# Shaping a nanobody against the easA carrier domain

A serine in a Gly-Gly-Asp-Ser motif, the kind that holds a carrier domain's phosphopantetheine arm, marks this binding site. The target is the carrier domain of the nonribosomal peptide synthetase easA from Emericella nidulans, and the binder is a nanobody.

Target sequence: TNNEVVEKDIREICAEVLRRPVGKIKLDKSFIAQGGDSLLAIKLMARCGEAGYTITINDMLQATSIRELCQSVKLAE

Starting nanobody: QVQLQESGGGLVQAGGSLRLSCAVSGSSISNFLMGWYRQAPGKQREFVASISSEGVTLYRDSVKGRFTISRDNAKNTVYLQMNSLKPEDTAVYYCNAIELGPLGYTIRGTYWGQGTQVTVSS

Co-folded model of the target and the binder:
Amino acid sequence: TNNEVVEKDIREICAEVLRRPVGKIKLDKSFIAQGGDSLLAIKLMARCGEAGYTITINDMLQATSIRELCQSVKLAE
Amino acid sequence: QVQLQESGGGLVQAGGSLRLSCAVSGSSISNFLMGWYRQAPGKQREFVASISSEGVTLYRDSVKGRFTISRDNAKNTVYLQMNSLKPEDTAVYYCNAIELGPLGYTIRGTYWGQGTQVTVSS
Repeated sequence: TNNEVVEKDIREICAEVLRRPVGKIKLDKSFIAQGGDSLLAIKLMARCGEAGYTITINDMLQATSIRELCQSVKLAE
Repeated sequence: QVQLQESGGGLVQAGGSLRLSCAVSGSSISNFLMGWYRQAPGKQREFVASISSEGVTLYRDSVKGRFTISRDNAKNTVYLQMNSLKPEDTAVYYCNAIELGPLGYTIRGTYWGQGTQVTVSS
């Protein structure tokens, strides 16, 4: 439920940052494996923060999948 | 105030090696995300490699296994060891530094060097 909302939102932000259709973003692959790099990861971190999701750059670089990344997300309150 | 200076570029034959250095002044790099980018004539700047303050590395697929990024915080310097060079690696190489806040999710500054030319002849 909450994880499903987070995964949906993060997937959409990934699509925007990578400039790809959201349907092409795989949750079982990392952001890096799908065309990301360090500057795009910084942009993703910033965009997620604007949406209320806190992710560190190290979490972004270490995650083996977007699903795993979503498990490290902190909700801004 | 924060300045990045690349060095170590030059002309090398295919299959050769070069080591690039990026010396940083004006701040310690201990909490910086450091990286290398490159731009060939007529092409967009592209990511090459990065290394986080905690030592997590990332490489562009086409250079993985041939290039190694490292950092020496005591010398305030980041390196790119480039082995098995190909003509396709010819580009101006730029050092990039991203200053992160203490918790690792805010950006306090972004800095670029002036670039160093790497030319790989066939």

All structures and binding changes here are computed predictions, not experimental observations. Numbering runs sequentially along each chain rather than following an antibody scheme.

That serine, target S38, lies in the site's helical portion with L39, I42, M45, I57, N58 and L61, while I32 and D37 lie in loops. Each trial mutates the best design so far and is compared with it.

## Trial 1: G104W

Problem: What happens when the binder's CDR3 glycine becomes tryptophan?

Solution: G104W is predicted to bind more weakly and is dropped. The glycine forms a backbone hydrogen bond with target I57. Tryptophan instead lies against target M45, T54, I55 and T56, while binder L100 loses I57. The added bulk may disturb how the loop sits.

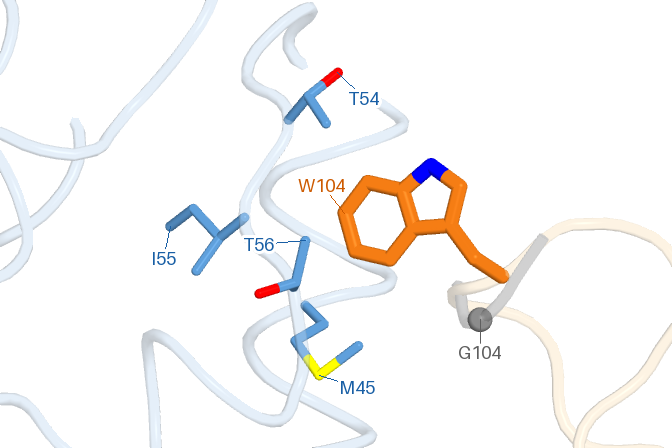
G104W near target M45, T54, I55 and T56, with the old binder overlaid on the new pose (old side chain gray, new orange, target residues blue). The close-ups each come from a single predicted structure, whose polar contacts are dashed; the text goes by what most predictions agree on, which may be fewer bonds.

## Trial 2: L58A

Problem: How does trimming this CDR2 leucine affect the design?

Solution: L58A is superior by the score and is carried forward. Leucine touches target I32 and D37, whereas alanine meets L61. Binder framework residues F47 and Y37 gain contact with I32 and D37 respectively, suggesting that the smaller side chain lets them settle closer. The gain comes despite lost CDR3 contacts, including binder G104's hydrogen bond.

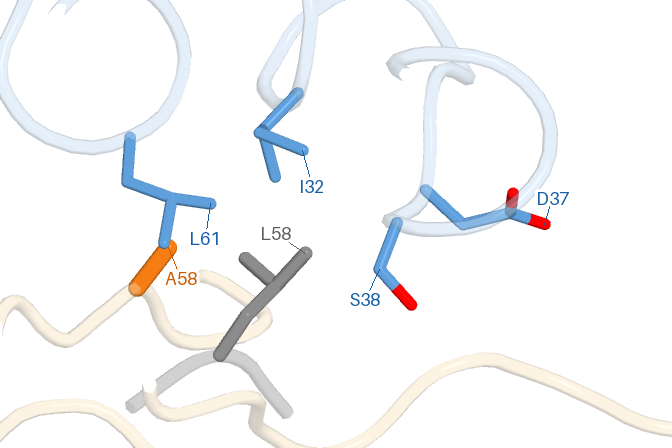
L58A with target I32, D37, S38 and L61.

## Trial 3: S50E

Problem: What does an acid do at this CDR2 position?

Solution: Predicted binding is far weaker with S50E, so serine stays. It only grazes target S38 and L61 at this stage. Glutamate forms a salt bridge with target K43, but in a different pose, suggesting that the original arrangement cannot accommodate it.

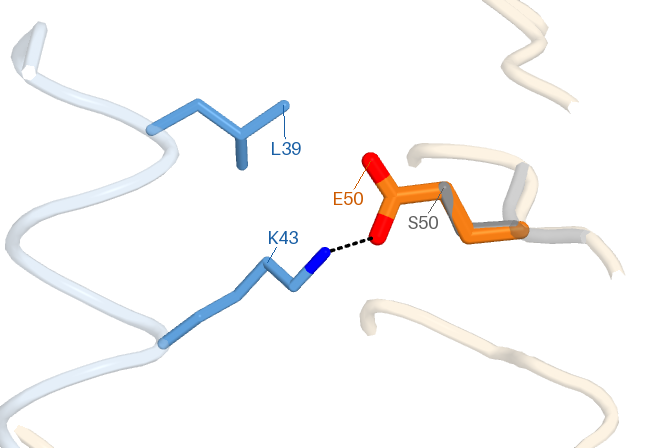
S50E with target L39 and K43, the old binder overlaid on the new pose.

## Trial 4: E54K

Problem: What follows from reversing this CDR2 charge?

Solution: E54K is inferior by the score and is discarded. Glutamate hydrogen-bonds to target N58, while lysine merely rests against it. Losing that bond probably explains the decline.

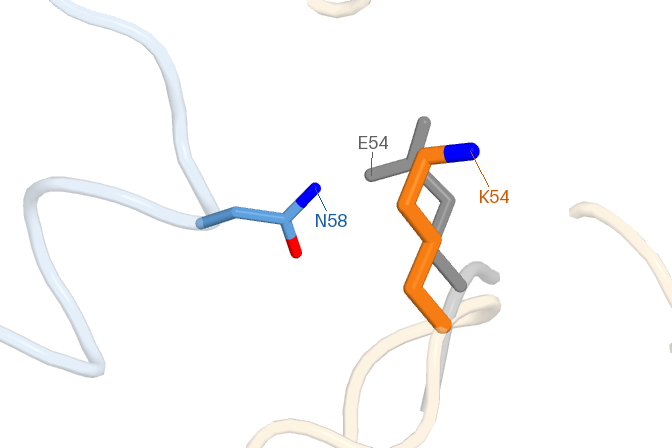
E54K beside target N58.

## Trial 5: E54S

Problem: How does serine fare at the same position?

Solution: E54S leaves predicted binding about unchanged, and glutamate is retained. Serine also hydrogen-bonds to target N58. Together with the lysine result, this suggests that the bond matters more than the negative charge.

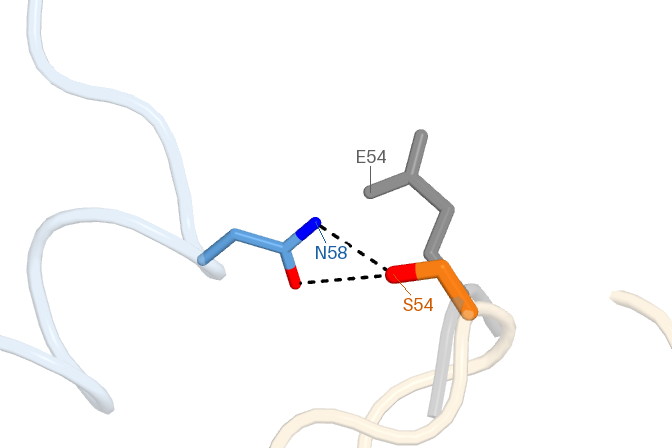
E54S beside target N58.

## Trial 6: L103P

Problem: What does proline do here in CDR3?

Solution: L103P is predicted to bind more tightly and is kept. Neither residue touches the target steadily, so contacts do not explain the gain. Proline restricts the backbone and might steady the loop.

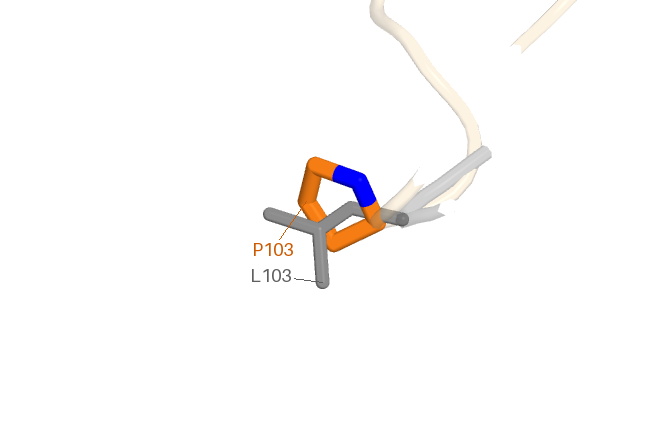
L103P, with no target residue close enough to draw.

## Trial 7: N96D and T110L

Problem: What comes of changing both ends of CDR3?

Solution: N96D with T110L is superior by the score, and both are carried forward. Binder N96 has no steady target contact, while aspartate brushes target S38. Leucine turns threonine's glancing contact with target L39 into hydrophobic packing. That is a plausible benefit, but neither mutation is tested alone.

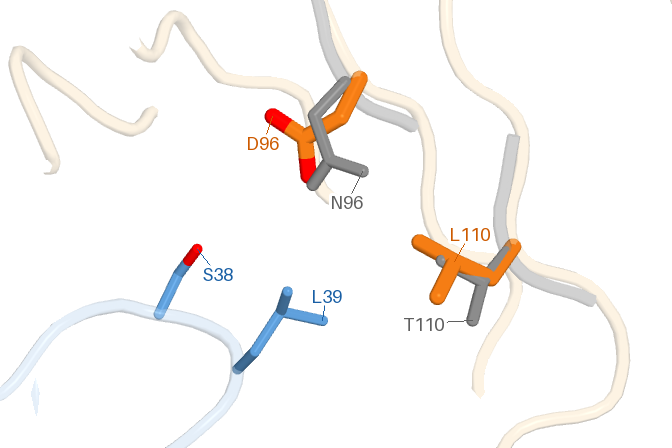
T110L and N96D with target S38 and L39.

## Trial 8: I107N

Problem: What if this CDR3 isoleucine becomes polar?

Solution: I107N is predicted to bind far more weakly and is rejected. Isoleucine nestles against target I42, which asparagine scarcely reaches. Binder Y105 also loses target M45, A46 and G49, so the hydrophobic contact appears to support neighbouring packing.

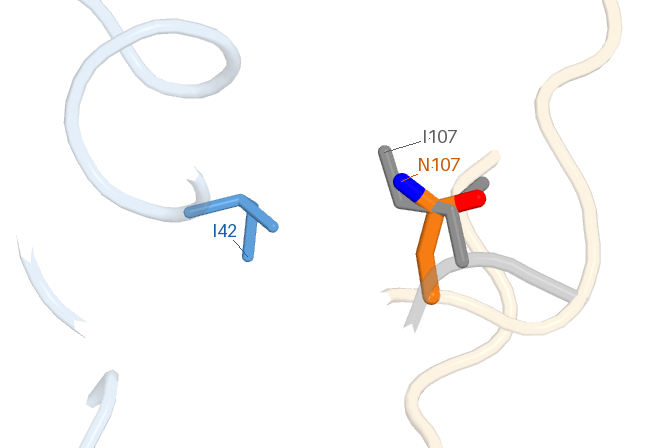
I107N beside target I42.

## Trial 9: G104M

Problem: How does methionine fare in place of the CDR3 glycine?

Solution: G104M is inferior by the score, so glycine remains. It now just skims target M45. Methionine finds no steady partner, and binder Y105 loses target G49. As with tryptophan, the loop may miss glycine's small size or backbone freedom.

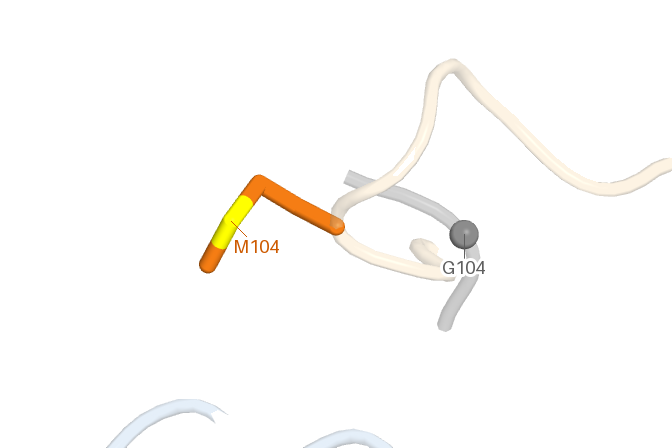
G104M, the old binder overlaid on the new pose, with no target residue close enough to draw.

## Trial 10: S52E and L110F

Problem: What happens with larger residues in both CDR2 and CDR3?

Solution: S52E with L110F is far inferior by the score, and neither is kept. Beforehand, binder S52 hydrogen-bonds to target N58 and binder L110 sits against target L39. The mutant cannot be placed reliably, leaving its contacts uncertain and the responsible mutation unknown.

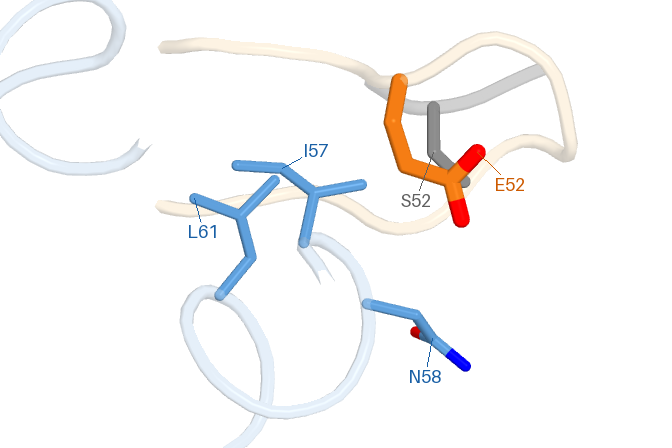
S52E with target I57, N58 and L61.

## Trial 11: L33Y and I107K

Problem: How do a CDR1 tyrosine and a CDR3 lysine fare together?

Solution: Predicted binding weakens greatly with L33Y and I107K, and both are dropped. Leucine contacts target I57, while tyrosine also reaches S38, I42 and L61. Lysine still meets target I42, but brings charge to a hydrophobic surface. Binder F47, V56 and A58 lose target I32, N58 and L61 respectively. Crowding, charge or both could be responsible.

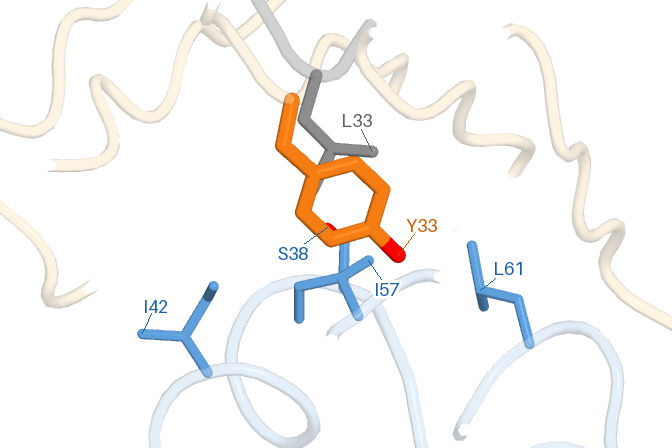
L33Y with target S38, I42, I57 and L61.

## Trial 12: Y59K

Problem: What does lysine do in place of this CDR2 tyrosine?

Solution: Y59K is roughly level by the score and is not adopted. Both residues only brush target I32, so the position probably contributes little.

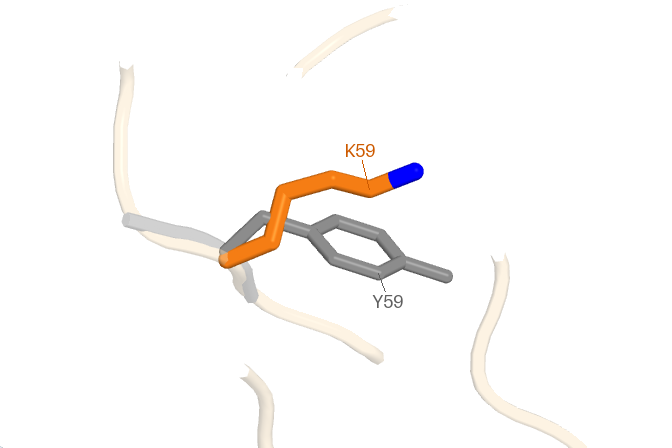
Y59K, with no target residue close enough to draw.

## Trial 13: L100V

Problem: What is the effect of shortening this CDR3 leucine?

Solution: L100V is predicted to bind more weakly, so leucine stays. Both side chains contact target I42, but with valine, binder Y105 loses target G49. Leucine's reach may help position the loop.

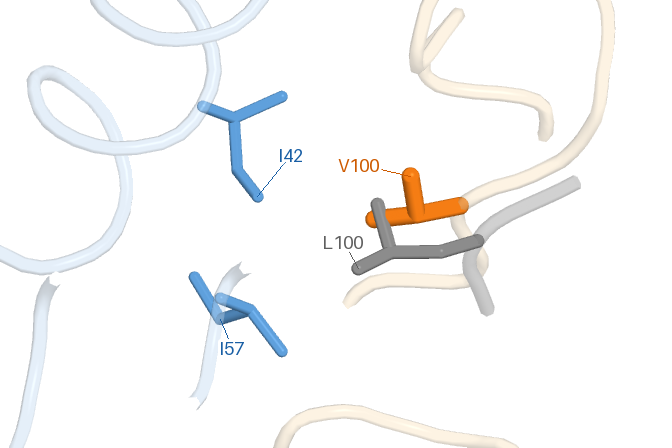
L100V with target I42 and I57.

## Trial 14: V56I

Problem: What does an extra carbon do at this CDR2 position?

Solution: V56I makes little difference to predicted binding, and valine is retained. Both lie against target N58, L61 and Q62, so the extra carbon seems tolerated without adding much.

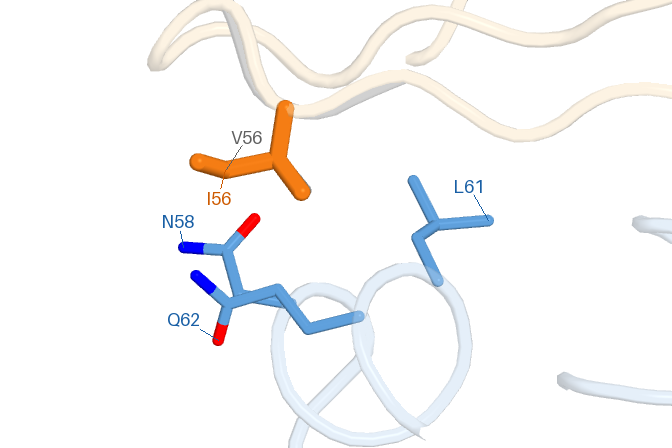
V56I with target N58, L61 and Q62.

## Trial 15: E54D and Y105R

Problem: What comes of pairing a shorter CDR2 acid with a CDR3 arginine?

Solution: E54D with Y105R is inferior by the score and is set aside. Aspartate preserves the hydrogen bond to target N58, and arginine covers target M45, A46 and G49 as tyrosine does. The contacts leave the decline unexplained. An aromatic ring may suit that nonpolar patch better, but neither mutation is isolated.

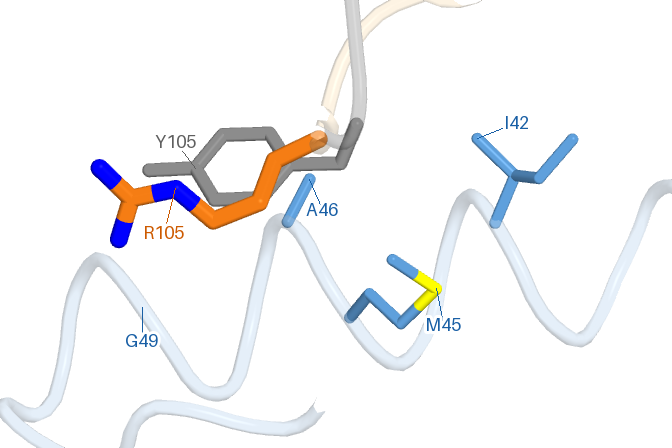
Y105R with target I42, M45, A46 and G49.

## Trial 16: S50R

Problem: How does arginine fare at CDR2 position 50?

Solution: S50R is predicted to bind far more weakly and is rejected. Where serine only grazes target S38 and L61, arginine presses against both and hydrogen-bonds to S38. However, binder Y37 loses its hydrogen bond to the S38 backbone. Since glutamate also fares poorly, a long, charged side chain of either sign seems unsuitable.

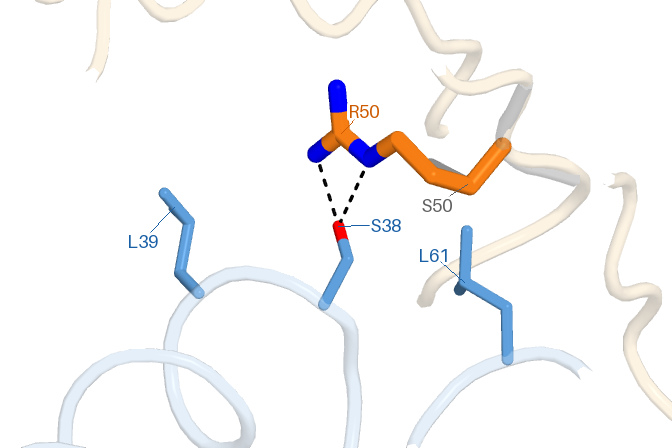
S50R with target S38, L39 and L61.

## The final design

The best design overall comes from trial 7 and carries L58A, N96D, L103P and T110L. It is predicted to bind far more tightly than the start, and its interface is modelled with confidence.

Final nanobody: QVQLQESGGGLVQAGGSLRLSCAVSGSSISNFLMGWYRQAPGKQREFVASISSEGVTAYRDSVKGRFTISRDNAKNTVYLQMNSLKPEDTAVYYCDAIELGPPGYTIRGLYWGQGTQVTVSS

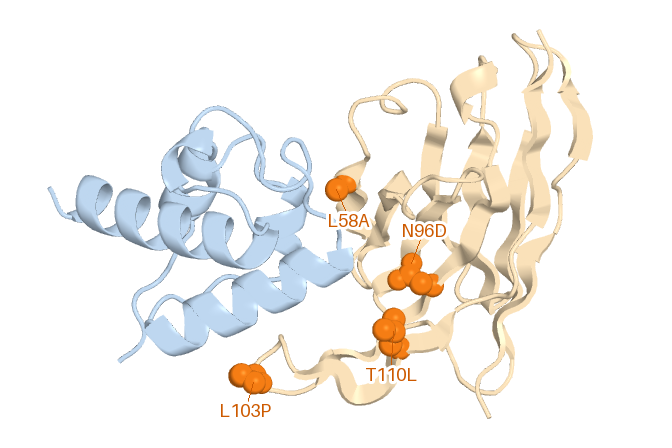
The final complex, with the target pale blue, the binder pale orange and side chains that differ from the start as orange spheres.

## What this target wants

The predictions favor hydrophobic cover for target L39 and I42. Binder Y37, I98, L110 and W112 surround L39, while I98, L100 and I107 meet I42. Binder Y105 lies across target M45, A46 and G49, and binder L33 covers target I57.

Hydrogen bonds complete the modelled interface. Binder Y37 bonds to target S38 and L39, while binder S52 and E54 bond to target N58, with serine serving about equally at 54. Alanine is favored at binder position 58, apparently letting the framework reach target I32 and D37, and proline is favored at 103.

On the binder, the predictions argue against long, charged residues at 50, lysine at 54, shortening L100, bulk at 104 and a polar replacement for I107. A new contact is of doubtful value when it disturbs the existing fit.